# Binding the strand edges of a DUF2344 protein

An exposed β-strand edge poses a twofold chemical problem. A partner has to replace the water around its backbone with well-aligned hydrogen bonds, while also fitting the greasy, polar and charged side chains nearby. Here the site belonged to a DUF2344 domain-containing protein from Planctomycetota.

Target sequence: MKLFERAIRRAGISVKMSEGFNPRPKIAYPLALPVGIKGIDEKLEMELCEWMQVSEIETRLKRQLPENIQITSIEPISSQVKSSVKDVTYVVKPKKGKMPEAGKTEELLSKNVINSQRKGKKLAFNIRPSINGITTNSQYIDLELKMTPEGMARPEEVLSHLGLQAGKDYEISEIVRKRVNLTSSPKAAC

Starting minibinder, 63 residues: MEELIRIYKAQLAIIERLIALSAGDPELTREFRNMYADVKSRLIMVEEGKTPTGPNRERITTN

In silico complex, binder last:
Amino acid sequence: MKLFERAIRRAGISVKMSEGFNPRPKIAYPLALPVGIKGIDEKLEMELCEWMQVSEIETRLKRQLPENIQITSIEPISSQVKSSVKDVTYVVKPKKGKMPEAGKTEELLSKNVINSQRKGKKLAFNIRPSINGITTNSQYIDLELKMTPEGMARPEEVLSHLGLQAGKDYEISEIVRKRVNLTSSPKAAC
Amino acid sequence: MEELIRIYKAQLAIIERLIALSAGDPELTREFRNMYADVKSRLIMVEEGKTPTGPNRERITTN
Repeated sequence: MKLFERAIRRAGISVKMSEGFNPRPKIAYPLALPVGIKGIDEKLEMELCEWMQVSEIETRLKRQLPENIQITSIEPISSQVKSSVKDVTYVVKPKKGKMPEAGKTEELLSKNVINSQRKGKKLAFNIRPSINGITTNSQYIDLELKMTPEGMARPEEVLSHLGLQAGKDYEISEIVRKRVNLTSSPKAAC
Repeated sequence: MEELIRIYKAQLAIIERLIALSAGDPELTREFRNMYADVKSRLIMVEEGKTPTGPNRERITTN
């Protein structure tokens, strides 16, 4: 995450600073990318001190980013809304011969409760409300996960309930977050 | 201010048509999308009661 903050600074893009005793650049990441997972649709948001054309932002920032990171779009957003995660899509490539057994996906989706234990928590987390869909083809598993008031399922949790264990049946590096959908809500009135 | 909002909305509608007509030319499509973003930024600013070239907020998507 500091890579983008440094790139923005080096690009000469003037980002507003937060108020208070410990000001920070107004750069937000609606959903952090977990270590080891690849992302091809990651979002960040920044608030500028002055208006700047999208093409200028892209040109300046592109020069300061490593070759393996490319800007796919820059979109204006209202300063009066808060962005949050609506849903995400993960694509997983298991090791050869390690796809879920026939019928396992349908069995899992038919359940009302799917409990997953989270480290440091006494109560299991029910991931079923967060699962919008699981689809498979010959080589890939697509996981569509949504945010709920209680939280969002993790891809490793869903894969574990499909009978797949990290390191054994797939590598974390073979998980790609291919889509991050955001939603907007009004900021709280001050 | 209502007139400016009306003008920006008309500009966005024209640019949407240009984007659609540029299908098959990725470079031209990208240019029109950047134009759309700039006008949309101005519209958002005016709708918030600000100057069209005031401080803007941007969402960056990366691959």

The binder's C-terminal strand paired with two target strands, its second helix lay across the neighbouring surface, and a loop joined helix to strand. All structures and outcomes here were computed rather than measured, and real binding may differ. Each trial mutated the incumbent, the best design so far, and was compared with it.

## The helix end and the paired strand

Trial 1 evaluated p.Glu48Tyr, and this binder was predicted to bind more weakly than the incumbent. Near the end of the binder's helix, Glu48 had hydrogen-bonded to target Ser78 and Ser79, including the backbone of the latter. Tyrosine kept the bond to Ser78 and still rested against target Gln80, but lost the bonds to Ser79. A branched carboxylate probably suited this polar loop better than a phenol did, and glutamate stayed.

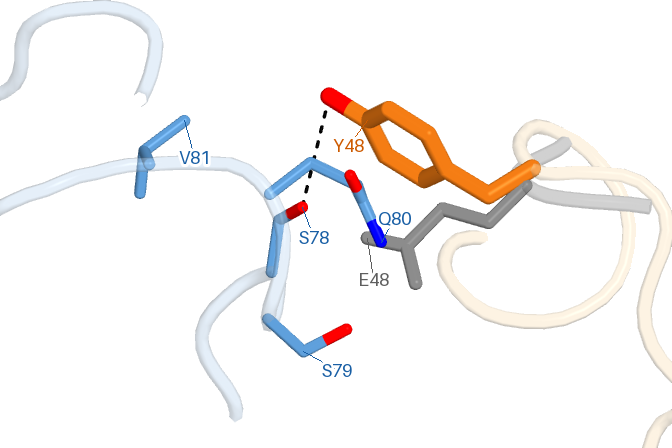
Binder mutation p.Glu48Tyr, with the old side chain in gray, the new one in orange, and target Ser78, Ser79, Gln80 and Val81 in blue. Only one of the repeated predictions is pictured each time, with dashes for its possible hydrogen bonds; a bond that most other predictions lack is treated as absent in the text.

In trial 2, the predicted binding verdict on p.Glu58Leu was an improvement. Binder Glu58, in the strand, had lain against target Ile57, Ile74 and Pro76 without a salt bridge. Leucine kept those contacts and the backbone pairing with target Met46, and also reached target Leu48. Removing a charge from water is costly without a partner, so a hydrocarbon likely fitted these nonpolar surroundings better. The mutation was carried forward.

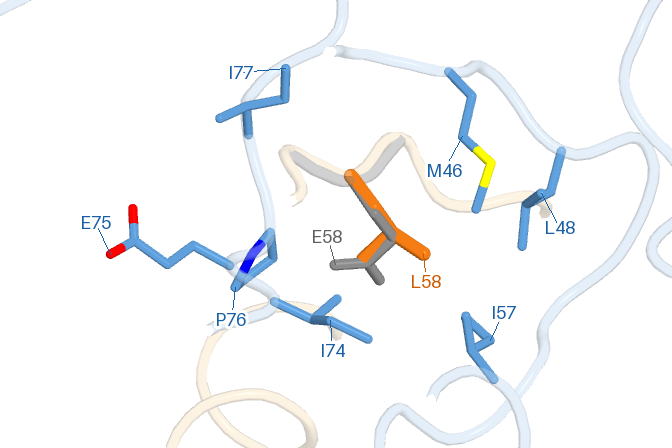
Binder p.Glu58Leu among target Met46, Leu48, Ile57, Ile74 and Pro76.

The trial 3 variant, p.Lys50Arg with p.Asn56Gln, was expected to bind the target more tightly than the incumbent. In the binder's loop, Lys50 had hydrogen-bonded to target Ser79, which arginine only grazed. At the start of the strand, Gln56 preserved asparagine's contact with target Trp51 and its bonds to the backbones of target Leu48 and Met52, while adding packing against Leu48. The extra methylene may have helped, but neither mutation was tested alone. Both entered the incumbent.

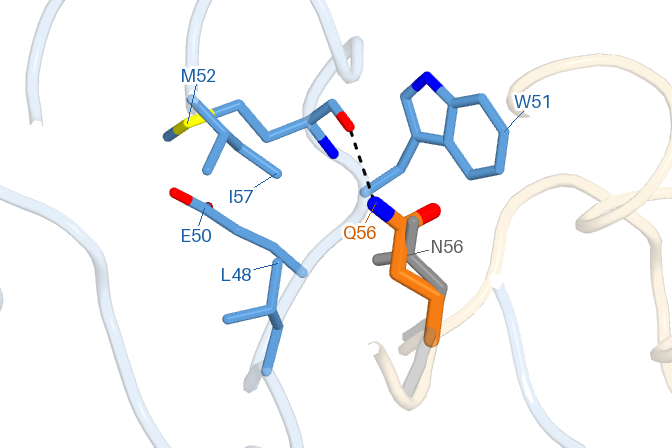
Binder p.Asn56Gln beside target Leu48, Trp51 and Met52.

Relative to the incumbent, p.Asn63Gln in trial 4 was predicted to bind about the same. At the binder's C-terminus, either amide leaned on target Ile40 while the main chain paired with target Gln70. The longer side chain found nothing new, and asparagine remained.

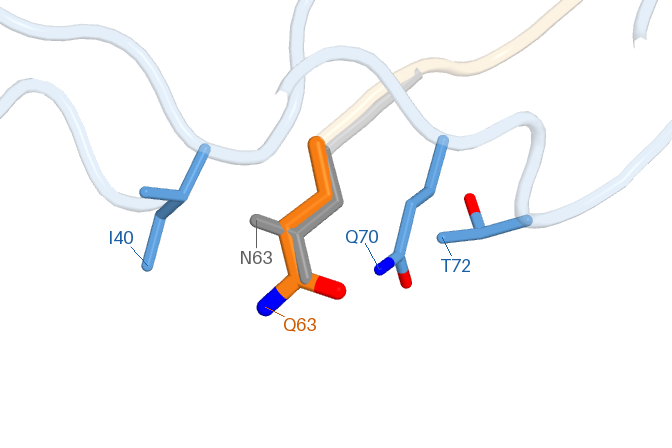
Binder p.Asn63Gln near target Ile40, Gln70 and Thr72.

Trial 5 evaluated p.Gln56Ser, which was modelled as binding about as strongly as the incumbent. Serine kept the backbone pairing with target Leu48 but gave up glutamine's packing and its bond to target Met52. Meanwhile, binder Thr53 and Gly54 gained backbone hydrogen bonds with target Trp51, which may have compensated. Glutamine was retained.

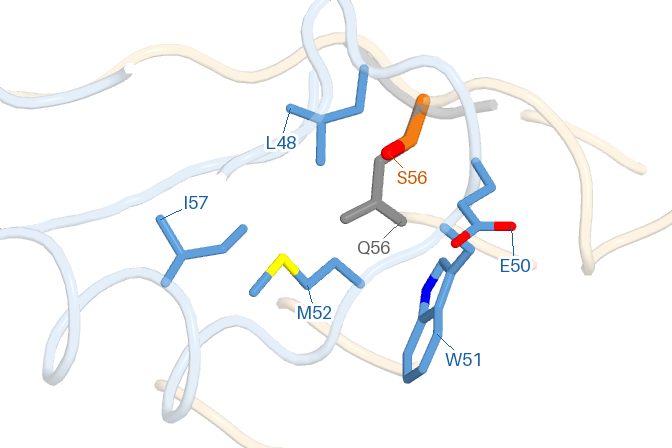
Binder p.Gln56Ser beside target Leu48, Trp51 and Met52.

## The helix face and its neighbours

The trial 6 variant, p.Ala37Met with p.Thr62Phe, was expected to bind about as well as the incumbent. On the binder's helix, Met37 extended alanine's contact with target Val54 to Glu75 and Pro76. On the strand, Phe62 stayed against target Phe4 and added packing along Glu42, Lys43 and Leu44, but lost threonine's contact with target Ile69 and its backbone bond with Asp41. Gains and losses may have cancelled, and neither mutation was kept.

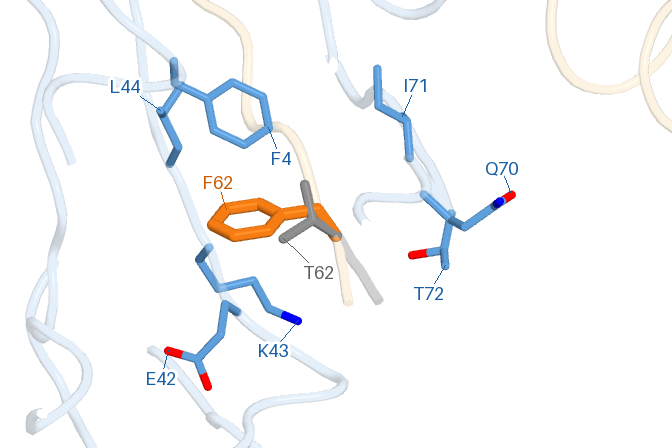
Binder p.Thr62Phe with target Phe4, Glu42, Lys43 and Leu44.

In trial 7, the computed verdict on p.Ser41Asp with p.Pro55Ala was much worse binding. Binder Ser41 had sat against target Trp51 and Pro76; aspartate hydrogen-bonded to the former and still touched the latter. In the loop, Pro55 had rested on target Lys16 and Cys49, which alanine scarcely reached. Partly burying a charge or loosening the loop could each have been costly, but the pair could not separate these explanations. Both were discarded.

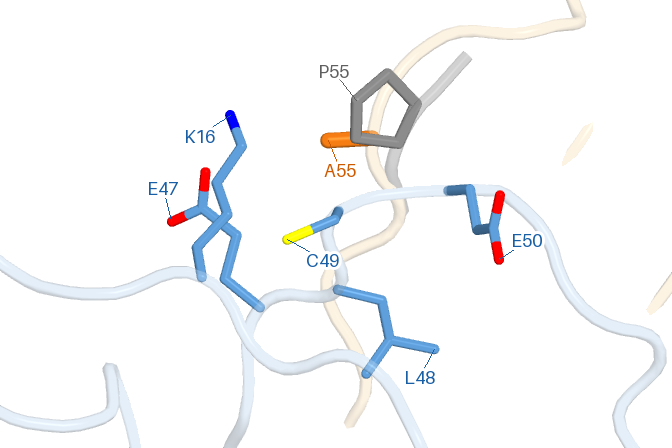
Binder p.Pro55Ala near target Lys16, Glu47, Leu48 and Cys49.

The p.Asp38Ser variant of trial 8 was expected to bind more tightly than the incumbent. On the binder's helix, Asp38 had pressed against target Trp51, Gln53 and Val54. Serine shed that packing, kept the hydrogen bond to the Val54 backbone, and bonded to Trp51 through its own main chain. Binder Thr53 and Gly54 also formed backbone bonds with that tryptophan. A smaller, neutral residue plausibly let helix and loop settle around it. This design became the incumbent.

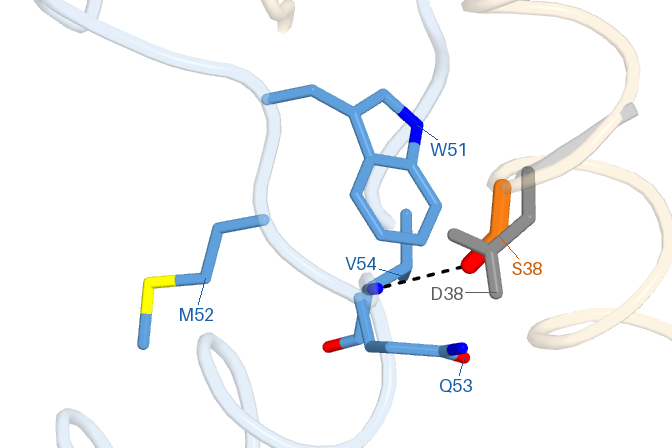
Binder p.Asp38Ser with target Trp51, Met52, Gln53 and Val54.

Relative to that incumbent, p.Arg42Tyr in trial 9 was predicted to bind far worse. Binder Arg42 had reached from the helix to lie against target Trp51, whereas tyrosine found no lasting contact with the target. Farther along the helix, binder Arg30 and Asn34 lost contacts too. A flexible cation can associate favorably with an indole ring, and the rigid phenol apparently could not substitute. Arginine stayed.

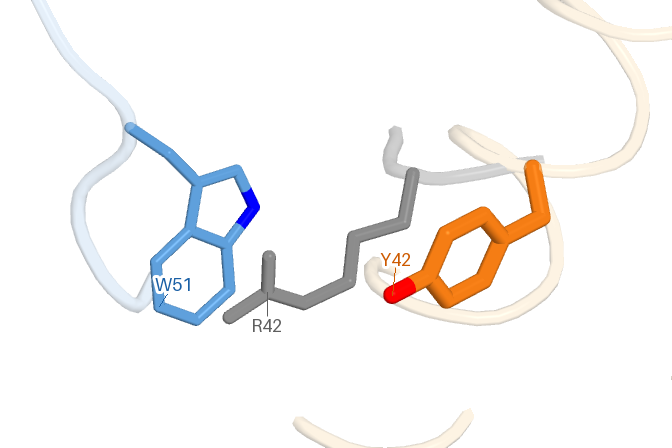
Binder p.Arg42Tyr and target Trp51.

## The nonpolar patch and the tryptophan's surroundings

Trial 10 evaluated p.Leu58Phe, and this binder was computed to bind more weakly than the incumbent. The ring kept leucine's contacts with target Leu48, Ile74 and Pro76 and added Val54, Ile57 and Glu75, but binder Ser38 lost its backbone bond to target Trp51. The extra bulk may have nudged the helix, a reminder that touching more surface need not mean fitting better. Leucine was retained.

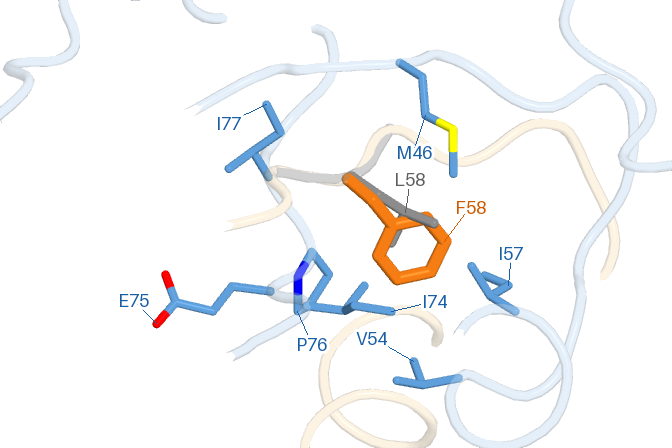
Binder p.Leu58Phe among target Val54, Ile57, Ile74, Glu75 and Pro76.

In trial 11, the verdict on p.Pro52Val with p.Thr53Tyr was that predicted binding worsened. Binder position 52 only brushed target Trp51 before and after, and position 53 kept its backbone bond with it. Elsewhere, binder Pro55 lost contact with target Cys49. The contacts at the mutated positions did not explain the decline, though the loop's preferred shape may have changed. Neither mutation was adopted.

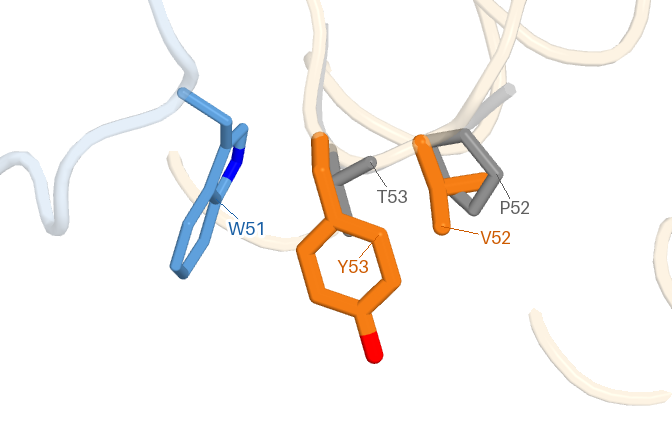
Binder p.Pro52Val and p.Thr53Tyr beside target Trp51.

The p.Arg42Lys variant of trial 12 was expected to bind about as well as the incumbent. Lysine lay against target Trp51 as arginine had. Taken with the tyrosine result, this suggested that a long, flexible, positive side chain mattered more than the guanidinium group itself. The incumbent kept arginine.

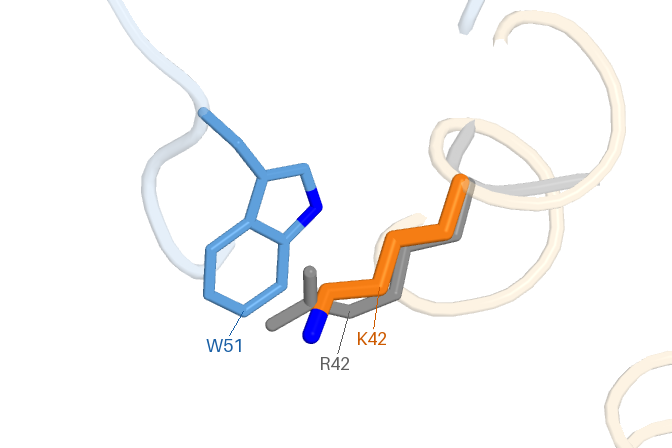
Binder p.Arg42Lys and target Trp51.

Relative to the incumbent, p.Ser41Val in trial 13 was predicted to bind far worse. Binder Ser41 by then rested only on target Pro76, and valine touched both Pro76 and Trp51, so no lost contact accounted for the drop. Valine is β-branched, ill suited to helices, and may have crowded this spot. A need for a small residue would also fit the earlier aspartate result, although that trial included another mutation. Serine stayed.

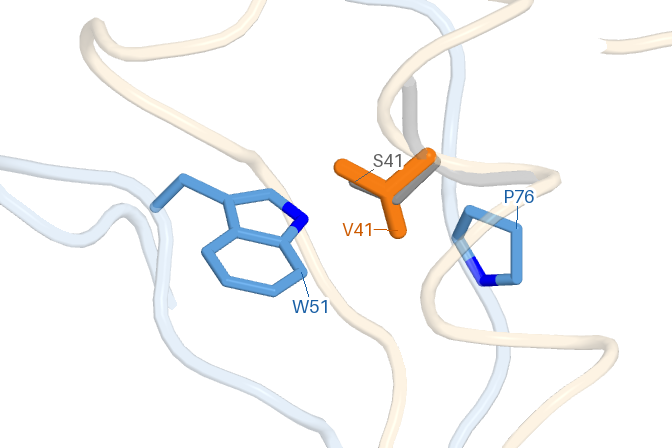
Binder p.Ser41Val with target Trp51 and Pro76.

## Strand side chains and the target's serine loop

Trial 14 evaluated p.Gln56Ala, which was predicted to bind more weakly than the incumbent. Alanine kept the backbone pairing with target Leu48 and contact with Trp51, but lost the packing on Leu48 and the bond to the Met52 backbone. Binder Arg30 also lost its salt bridge to target Glu58. Serine had given up the same local contacts without penalty, perhaps because it was polar, or because it brought loop bonds that this later incumbent already had. Alanine was rejected.

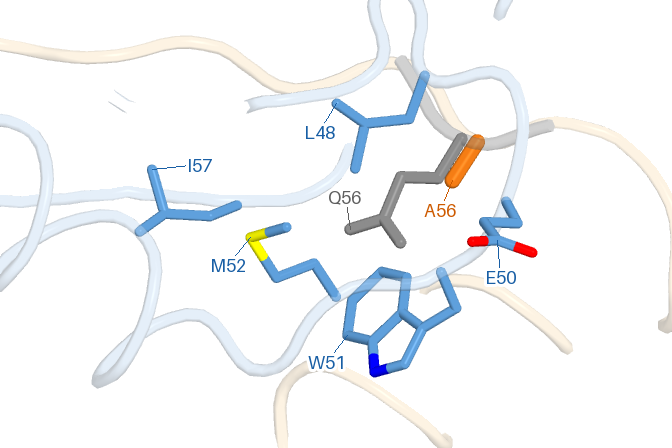
Binder p.Gln56Ala beside target Leu48, Trp51 and Met52.

In trial 15, the computed verdict on p.Ile60Val was that binding held roughly steady. Valine lost isoleucine's contact with target Met46 but still paired with Leu44 and nestled among Leu44, Ile71 and Ile74. Both side chains are nonpolar and β-branched, as suits a strand, and the missing carbon seemed dispensable. Isoleucine remained.

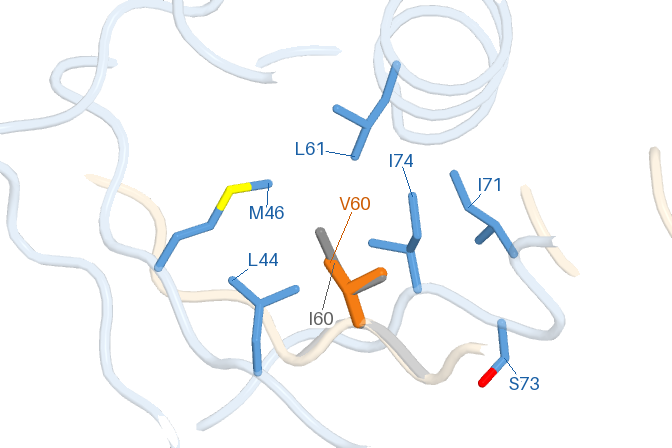
Binder p.Ile60Val among target Leu44, Met46, Ile71 and Ile74.

The p.Gln56Ile variant of trial 16 was expected to bind far less tightly than the incumbent. Like alanine, isoleucine lost the packing on target Leu48 and the bond to Met52, and the salt bridge from binder Arg30 again disappeared. These contacts did not explain why the penalty was larger. Branched, nonpolar bulk may have been especially awkward beside the target's polar backbone. Glutamine stayed.

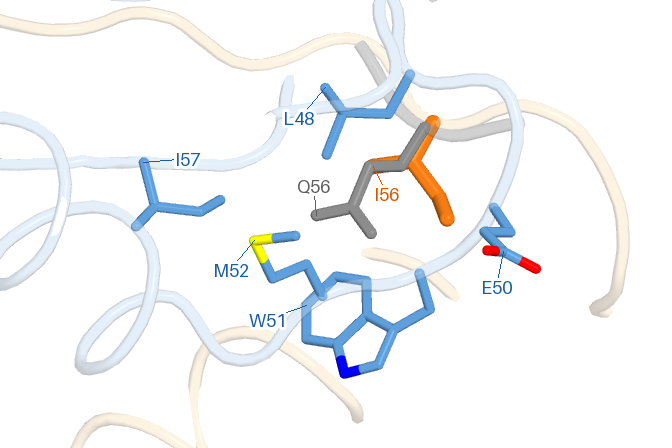
Binder p.Gln56Ile beside target Leu48, Trp51 and Met52.

Relative to the incumbent, p.Glu48Leu in trial 17 was predicted to bind far worse. Leucine touched only target Gln80, losing all of glutamate's hydrogen bonds to Ser78 and Ser79. Binder Ser38 also lost its bonds to target Trp51 and Val54. Tyrosine, in an earlier background, had kept part of the serine network and suffered less, which suggested that hydrogen bonding anchored this end of the helix. Glutamate was retained.

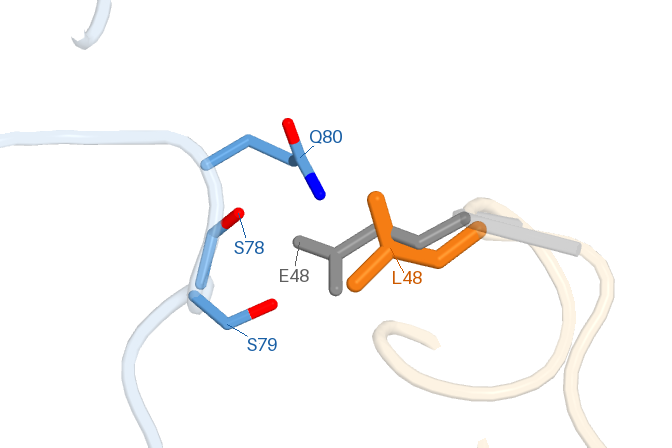
Binder p.Glu48Leu near target Ser78, Ser79 and Gln80.

## The interface as a whole

The best design overall came from trial 8 and carried p.Asp38Ser, p.Lys50Arg, p.Asn56Gln and p.Glu58Leu. It was predicted to bind far better than the starting design, with a confidently modelled interface.

Final sequence: MEELIRIYKAQLAIIERLIALSAGDPELTREFRNMYASVKSRLIMVEEGRTPTGPQRLRITTN

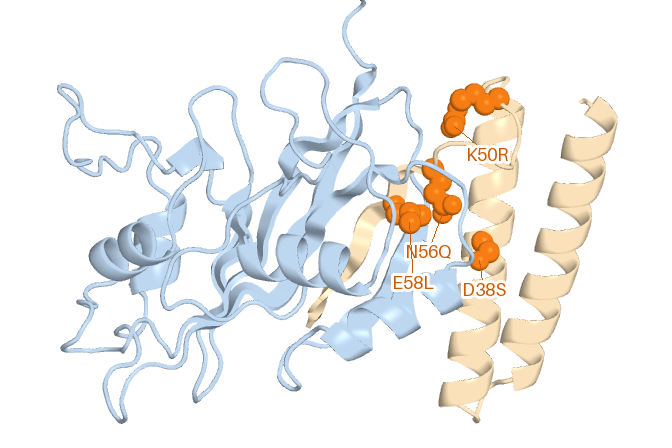
The final complex, with the target in pale blue, the binder in pale orange, and side chains that differ from the start as orange spheres.

The predictions favored a binder strand, residues 56 to 63, paired with target backbone on both sides. Its nonpolar side chains did best at moderate size: leucine at 58, and isoleucine or valine at 60. Position 56 favored a polar residue, with glutamine retained and serine tolerated where tested. Binder Arg57 and Arg59 formed salt bridges with target Glu45, as binder Arg30 did with target Glu58, although no mutation probed these arginines.

On the binder's helix, the predictions favored small, neutral serines at 38 and 41, arginine or lysine at 42 against target Trp51, and glutamate at 48 facing the target's serine loop. They argued against glutamate or phenylalanine at 58, alanine or isoleucine at 56, valine at 41, tyrosine at 42, and leucine or tyrosine at 48. More tentatively, since both were changed only in paired mutations, they favored keeping the binder's loop prolines at 52 and 55.